# Designing a minibinder for SsrA-binding protein

How does a small protein grip a surface where hydrophobic side chains, charged groups and exposed backbone lie side by side? That is the problem posed by this site on SsrA-binding protein. Nonpolar patches favor being covered, while polar groups give up water at a cost unless they find new partners.

Target sequence: MAPKGSQRVVNKIVAENRKARFNYEIIDTYEAGLVLTGTEVKSLREGKANIAESYASDEGDEIWLINSHLPEYLQANRFNHEPRRRRKLLLNKREINRLRAGINRDGMTLVPLKVYFNEKGRAKLELALAKGKKLHDKRETEKERDWNRQKSRLLKGNSQ

Starting 91-residue binder: QLDAADYTLSELEQEFGELGVILPKKEGASSQDITYYSAEELREEFERYLAQNPGAYSPEEIAAMRERVDALLPVYEQKVAEERARRRARQ

Backbone model:
């Protein structure tokens, strides 16, 4: 039996891009750090973030998170952050090189999957190197999602 | 007590960003024109951030943030010096 310490509190998920696997084939995933300002961390700790329409962009030697939304922190009454500010991602050099090769050579895209706090309390982004799905593949995924949703409703009703 | 070998400039960017100071200091349109804050400028920017957000933090949080800045500044100075040396060696 595993010690209780091996079941430590894992990542506190703040937001997920739930449609990502519907729209993309995930090739690899990476854990990236985020450069946030203090008011952004405050908003994130309140569980406020939306990454559903966000993406990551290769801008030279850096990878940036674009169009993520962290609402203003209401108790910061003079100089809040811009909610859709571009946010630098922190990755090691090997990871950056792999991601850039995927974008530039293989036509892949960088898709944010979730934003969370790790066990040390640091904000992290799970970032996918991914390919877009063709229309046919999306229809098969939709059928699978519809079935799973229907099955979940039936199981939930039965467990009452 | 912090060891500069345990940090990268990127990790310091994350640390200081959360303390209200976005690094590096941008001087121009080119990434090659990046100027880093001095330790004195960084502390001034941090205190300016606190002054601009008086209701955002408790006194206990402010004290902890100041201690964190004090602990990180020597590490930051060393990492910036290392980066400047690398850039000179590339020219």
């Amino acid at each position: 039996m595993a010690p209780k310490g091996s079941q430590r509190v894992v990542n506190k998920i703040v937001a997920e891009n739930r449609k990502a696997r519907f729209n993309y084939e995930i090739i690899d995933t990476y854990e990236a750090g985020l450069v946030l300002t203090g008011t952004e961390v405050k908003s994130l700790r309140e569980g406020k973030a939306n990454i559903a329409e966000s993406y990551a962009s290769d801008e030279g030697d850096e990878i940036w998170l674009i169009n993520s939304h962290l609402p203003e922190y209401l108790q910061a009454n003079r100089f809040n952050h811009e909610p859709r500010r571009r946010r630098k991602l922190l990755l090691n050099k090997r990871e950056i090189n792999r991601l850039r090769a995927g974008i530039n050579r293989d036509g892949m895209t960088l898709v944010p999957l979730k934003v969370y706090f790790n066990e040390k309390g640091r904000a992290k982004l799970e970032l996918a190197l991914a390919k877009g799905k063709k229309l046919h593949d999306k229809r098969e995924t939709e059928k699978e999602r519809d079935w799973n949703r229907q099955k979940s409703r039936l199981l939930k009703g039965n467990s009452q | 007590q912090l060891d500069a070998a345990d940090y990268t400039l990127s990790e310091l960017e994350q640390e200081f960003g959360e303390l209200g100071v976005i690094l590096p200091k941008k001087e121009g349109a080119s990434s090659q024109d990046i100027t880093y804050y001095s330790a004195e400028e960084l502390r001034e920017e941090f205190e300016r951030y606190l002054a601009q957000n008086p209701g955002a933090y408790s006194p206990e949080e402010i004290a902890a943030m100041r201690e964190r800045v004090d602990a990180l500044l020597p590490v930051y100075e060393q990492k910036v010096a290392e980066e400047r040396a690398r850039r000179r060696a590339r020219q």

Every structure and every effect on binding described here is a computer's prediction, with nothing measured. Each candidate is made from the best design so far and compared with it, and all edits are to the binder.

## 1. Gln14Lys

Gln14, in the binder's first helix, hydrogen bonds to the backbone of the target's Leu34 and Ala123 and rests against Leu34 and Leu90. Can lysine do the same job?

The predicted loss is large, and the starting design stays. No reliable binding mode emerges. Glutamine's amide both donates and accepts hydrogen bonds, whereas lysine only donates and probably brings an unwelcome charge into a tight spot.

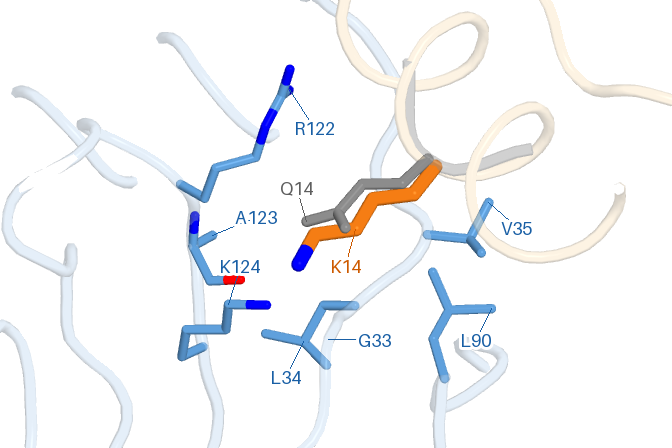
Gln14Lys is laid onto the earlier pose near target Leu34, Leu90 and Ala123, with the old side chain gray, the new one orange and target residues blue. These views use one predicted model apiece and draw its polar contacts as dashes; only those that persist from model to model count as bonds in the text.

## 2. Ala56Ile + Tyr57Arg

In a binder loop, Ala56 touches the target's Tyr73 and Ala76 and hydrogen bonds through its backbone to Lys42. Tyr57 leans on that same lysine. What happens with a branched side chain at 56 and a positive charge at 57?

The pair ranks far worse and is dropped. The binder's placement becomes uncertain. Isoleucine may crowd the loop, or arginine may repel Lys42, but the two effects cannot be separated.

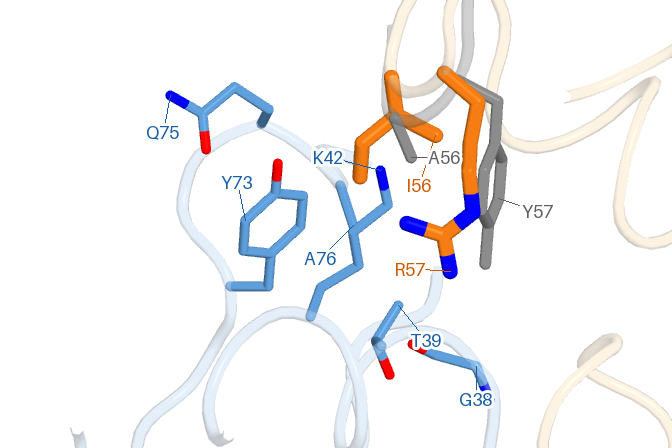
Ala56Ile + Tyr57Arg is laid onto the earlier pose beside target Lys42, Tyr73 and Ala76.

## 3. Glu15Asp + Gly17Ala

Back in the first helix, Glu15 forms a salt bridge with the target's Arg122, and Gly17 shares a backbone hydrogen bond with the target's Gly38. How do a shorter acid and an added methyl group fare?

This candidate comes out ahead in the prediction, and both edits carry forward. Both interactions survive, and binder Gln14 now also touches Arg122, although binder Ile22 and Tyr49 lose contact with target Thr37 and Thr39, respectively. Alanine may steady the helix, or aspartate may hold Arg122 in a better position.

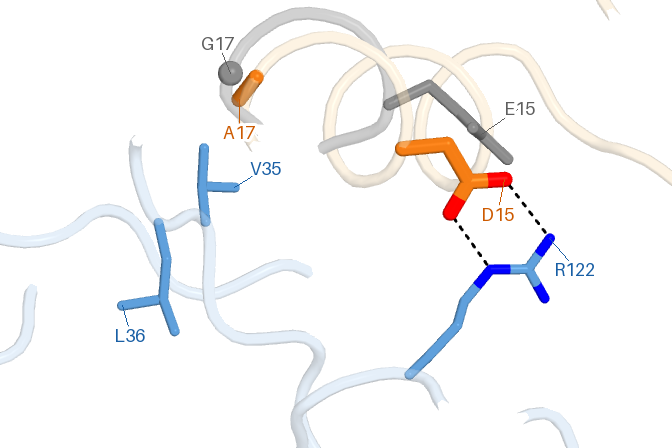
Glu15Asp + Gly17Ala is shown with target Val35, Leu36 and Arg122.

## 4. Val21Gly

Val21 lies in the loop after the first helix and has no lasting contact with the target. Does its side chain matter?

The predicted effect is strongly negative, so valine stays. Gly21 grazes the target's Thr37, and the whole binder shifts. Its Glu11 gains a salt bridge to Lys120, but its Ser10 leaves Leu90, Gln14 stops pressing on Leu34, and Ala56 loses its bond to Lys42. Valine plausibly supports the binder's own shape.

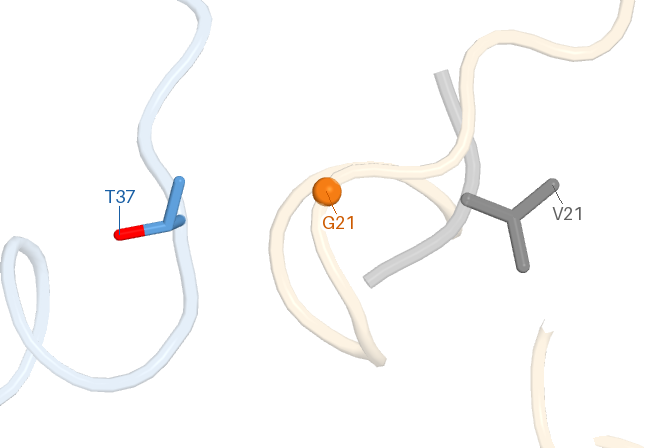
Val21Gly is shown near target Thr37, with the old binder laid onto the new pose.

## 5. Leu23Pro + Gln32Tyr

Neither of these loop residues engages the target consistently. What do a rigid proline and an aromatic ring change?

The prediction is essentially level, and neither edit is kept. Pro23 stays off the interface, while Tyr32 brushes the target's Val35, Glu62 and Lys88. Binder Ser31 gains a hydrogen bond to Glu62 as Gln14 loses its side-on contact with Leu34, so small changes may be cancelling.

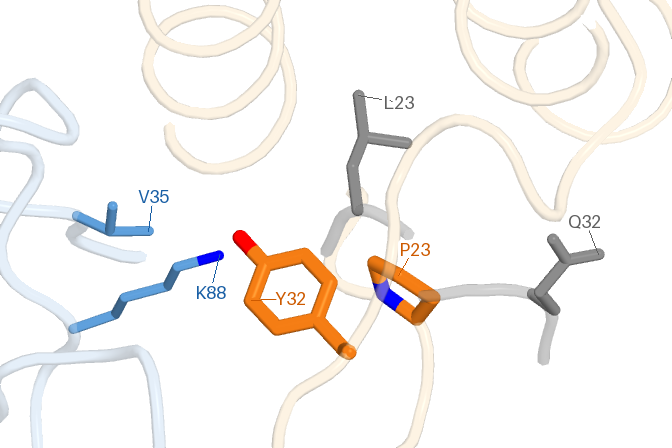
Leu23Pro + Gln32Tyr is shown near target Val35 and Lys88, with the old binder laid onto the new pose.

## 6. Glu67Ala

Glu67, in the third helix, has no regular partner on the target. What follows from trimming it to alanine?

The candidate ranks about the same and is set aside. Ala67 also finds no partner, and binder Gln14 no longer rests on the target's Leu34. The acid at 67 appears to contribute little, and alanine suits a helix.

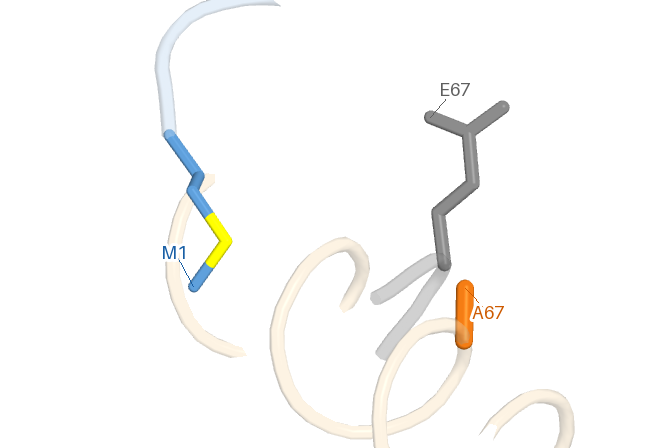
Glu67Ala is shown with target Met1.

## 7. Glu18Leu

Glu18, in the first helix, lies against the target's Leu36 and Val41 and makes a backbone-to-backbone hydrogen bond with Leu36. Would leucine suit these hydrophobic neighbors?

It falls far behind in the prediction, and glutamate remains. No dependable complex is modelled. The spot may need glutamate's slim stem and polar tip, especially as this residue paired with the target's Arg122 in the starting design.

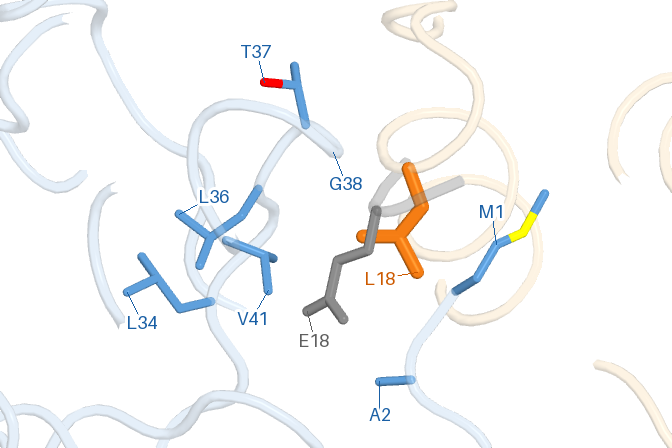
Glu18Leu is shown with target Leu34, Leu36, Thr37, Gly38 and Val41.

## 8. Gln14Phe

Gln14 still bonds to the backbone of the target's Leu34 and Ala123, nestled among Leu34, Leu90 and Arg122. Can a nonpolar ring fill that space?

The result is a large predicted loss, with no settled docking, and the edit is discarded. Phenylalanine cannot supply those hydrogen bonds. Taken with the lysine candidate, this suggests that the position depends on the amide's particular shape and bonding pattern.

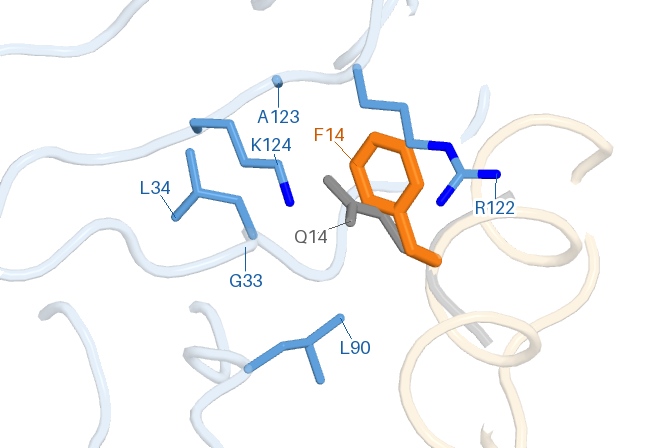
Gln14Phe is shown with target Leu34, Leu90, Arg122 and Ala123.

## 9. Gly20Leu + Glu67Ile

Gly20 in the loop and Glu67 in the third helix both lack stable target contacts. Is there room for hydrophobic side chains here?

The pair ranks much worse and is not kept. The binder has no clear position on the target. Glycine just past a helix often adopts angles that leucine finds difficult, which makes position 20 a suspect. Still, tolerance of alanine at 67 does not clear isoleucine.

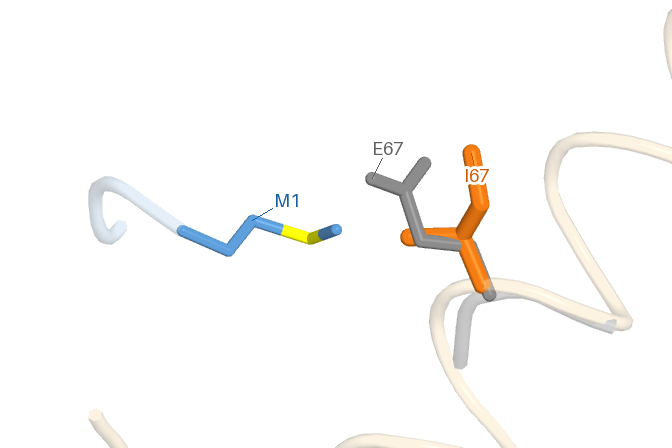
Glu67Ile is laid onto the earlier pose near target Met1.

## 10. Gln32Tyr + Gly55Gln

Gln32 makes no persistent contact, and Gly55, in another loop, only skims the target's Gln75. What comes of enlarging both?

There is a predicted gain, and this becomes the best design so far. Tyr32 lightly meets the target's Glu62 and Lys88, Gln55 lightly meets Ala76 and Asn77, and binder Gln14 stops resting on Leu34. Such faint contacts explain little. Tyr32 appeared earlier with a different partner edit, so neither change can take sole credit.

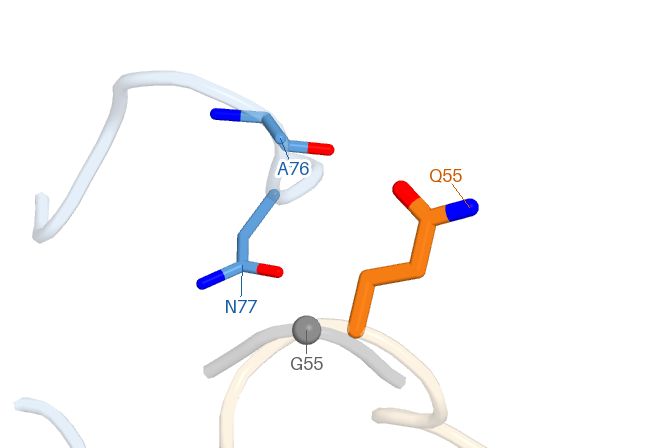
Gly55Gln is shown with target Ala76 and Asn77.

## 11. Tyr36Asp

Tyr36 sits in a loop without any sustained target contact. Does swapping its ring for a small acid make a difference?

The predicted effect is positive, and Asp36 joins the design. It remains off the interface, but binder Lys25 gains a salt bridge with the target's Glu62. The benefit is probably indirect, perhaps through a rearranged loop.

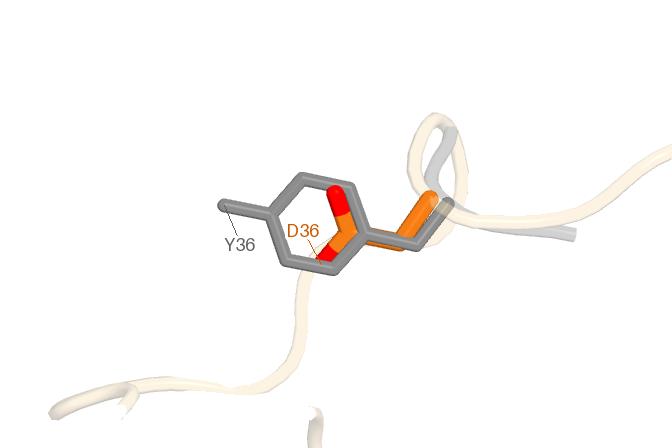
Tyr36Asp is shown with no target residue close enough to draw.

## 12. Asp15Asn + Ser31Thr

Asp15 pairs with the target's Arg122, and Ser31 sits against the target's Glu62. How do two close chemical relatives perform?

They come out far behind in the prediction, leaving the best design so far unchanged. The modelled complex is no longer trustworthy. Asparagine removes the charge behind a salt bridge, and threonine adds a methyl group that may crowd the loop. Either could be responsible.

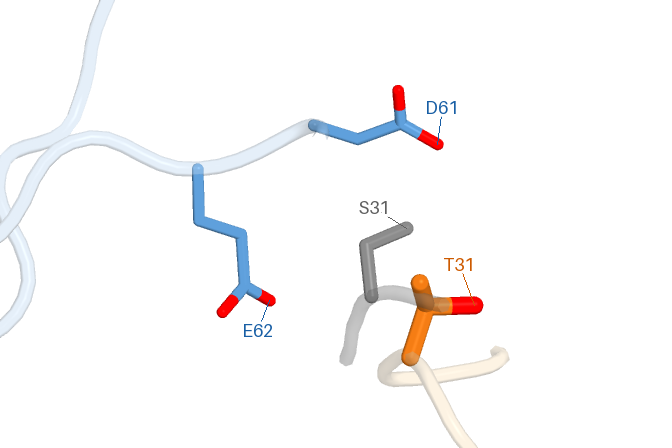
Ser31Thr is shown with target Asp61 and Glu62.

## 13. Ser31Asp

Here only Ser31 changes, at its contact with the target's Glu62. How does a negative charge behave there?

The predicted loss is large, so serine stays. Asp31 forms a salt bridge with the target's Lys93, but binder Lys25 parts from Glu62 and Ala56 loses its bond to Lys42. Repulsion from the acidic Asp61 and Glu62 may redirect a loop that fits best with a small, neutral residue.

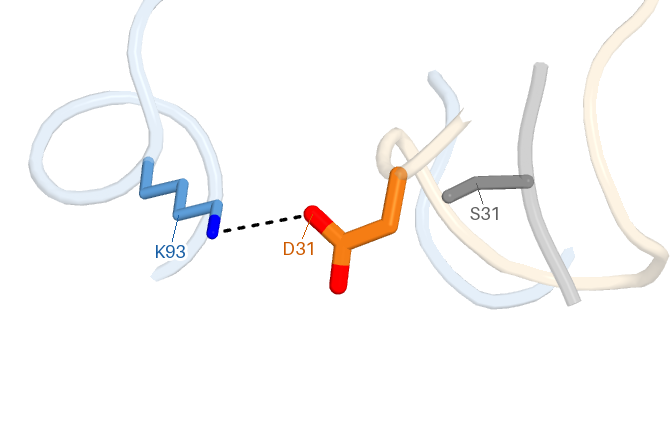
Ser31Asp is shown with target Lys93, with the old binder laid onto the new pose.

## 14. Tyr7Leu + Tyr32Asn

Tyr7, just before the first helix, grazes the target's Arg122, while Tyr32 now bonds through its backbone to the target's Glu62. What happens without the two rings?

The candidate ranks far worse, and both tyrosines remain. Leu7 still grazes Arg122, and the Asn32 backbone bonds to both Glu62 and Lys88, yet binder Lys25 loses its salt bridge. These contacts hardly explain so large a drop; either ring might help organize the binder.

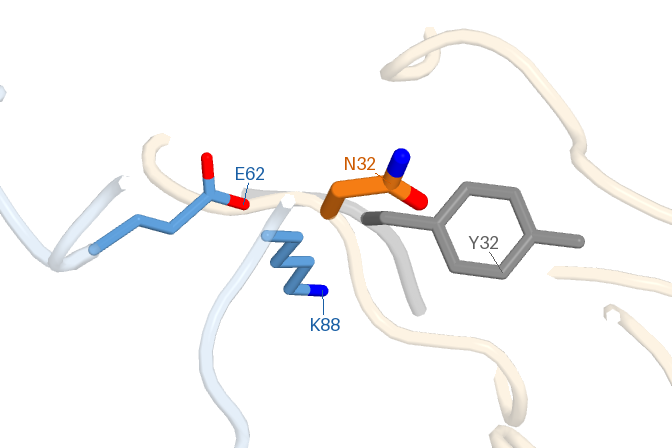
Tyr32Asn is shown with target Glu62 and Lys88.

## 15. Ala17Phe + Ala56Leu

Ala17 now lightly touches the target from Val35 through Gly38, and Ala56 keeps its backbone bond to the target's Lys42. How does more bulk at both places fare?

The predicted effect is negative, and the alanines stay. Phe17 presses against the target's Val35, Leu36, Thr37 and Arg85, and Leu56 against Thr39, Lys42, Tyr73 and Ala76. However, the backbone bonds at binder positions 18 and 56 disappear, as does the Lys25 salt bridge. Extra bulk may hold these polar partners apart.

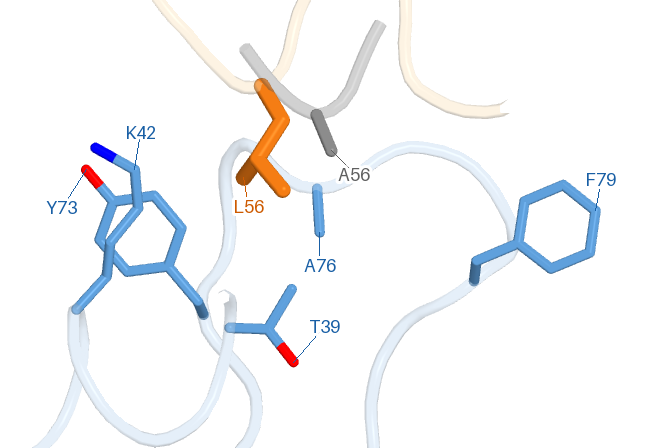
Ala56Leu is shown with target Thr39, Lys42, Tyr73, Ala76 and Phe79.

## 16. Glu18Phe

Glu18 touches the target's Val41 and bonds backbone to backbone with its Leu36. What does an aromatic side chain do here?

It ranks far worse in the prediction and is dropped. Phe18 keeps the bond, adds another to the target's Gly38, and lies against Gly38 and Val41. Binder Ile22 reaches Val35 and Thr37, while Lys25 lets go of Glu62. The contacts alone do not account for the loss, but both hydrophobic replacements point to a preference for glutamate's charge or shape.

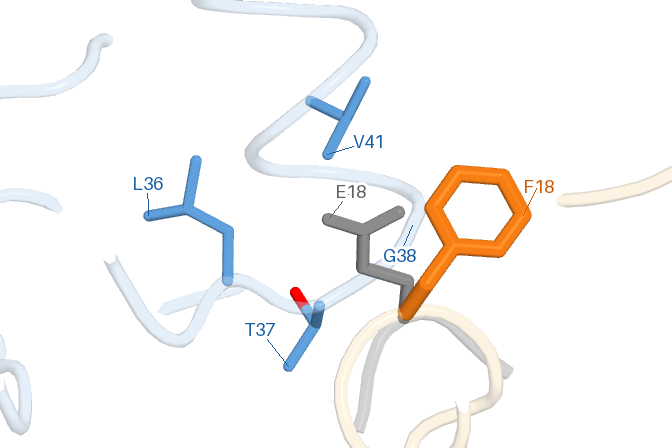
Glu18Phe is shown with target Leu36, Thr37, Gly38 and Val41.

## 17. Glu11Gln + Tyr37Val

Glu11, in the first helix, now lies along the target's Arg122 and forms a salt bridge with it. Tyr37 is a loop residue without a regular target partner. What do a neutral amide and a smaller hydrophobe bring?

They bring a large predicted loss and are not adopted. Gln11 only brushes Arg122, and Val37 stays off the interface. Binder Gln14 loses contact with Arg122, Ser30 its hydrogen bond to Asp61, and Ser31 its contact with Glu62. The missing charge, a disturbed loop or both could be the cause.

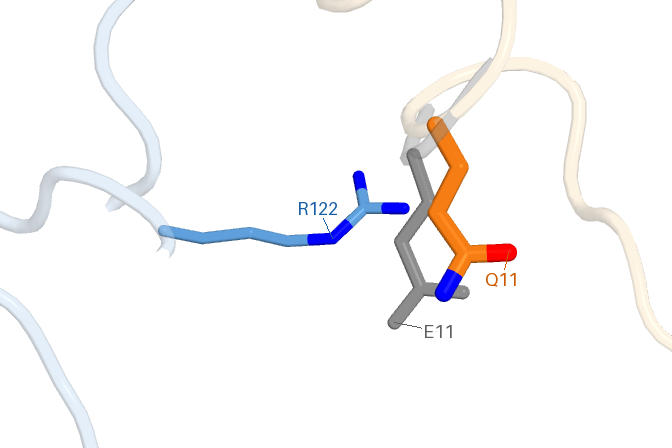
Glu11Gln is shown with target Arg122.

## What this target asks of a binder

The best design overall is candidate 11, carrying Glu15Asp + Gly17Ala + Gln32Tyr + Tyr36Asp + Gly55Gln. It ranks far better than the start, with a confidently predicted interface.

Final sequence: QLDAADYTLSELEQDFAELGVILPKKEGASSYDITDYSAEELREEFERYLAQNPQAYSPEEIAAMRERVDALLPVYEQKVAEERARRRARQ

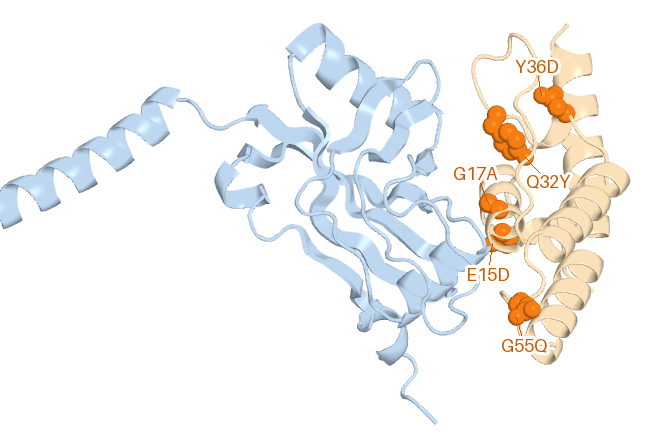
The final complex shows the target in pale blue, the binder in pale orange and the side chains that differ from the start as orange spheres.

The predictions favor a first helix with precisely placed polar groups. The binder's Gln14 offers an amide to the backbone of target Leu34 and Ala123, and Glu18 sits beside Val41 while bonding backbone to backbone with Leu36. Acids at 11 and 15 pair with the target's Arg122, though neither was edited alone. Binder Glu13 pairs with Lys88, and Ser10 touches Leu90.

On either side, the predictions favor loops that hold their polar contacts. Binder Lys25, Ser30, a small neutral Ser31 and the Tyr32 backbone meet the target's Asp61 and Glu62. The Ala56 backbone, Tyr57 and the third helix's Glu61 gather around the target's Lys42. Away from direct contact, valine is preferred to glycine at 21, and aspartate to tyrosine at 36.

The predictions argue against lysine or phenylalanine at 14, hydrophobic replacements at 18 and an acid at 31. On evidence from paired edits only, they also discourage bulk at 17 and 56 and neutralizing the acids facing Arg122. Added contact area appears to be a poor trade here when it costs existing hydrogen bonds and salt bridges.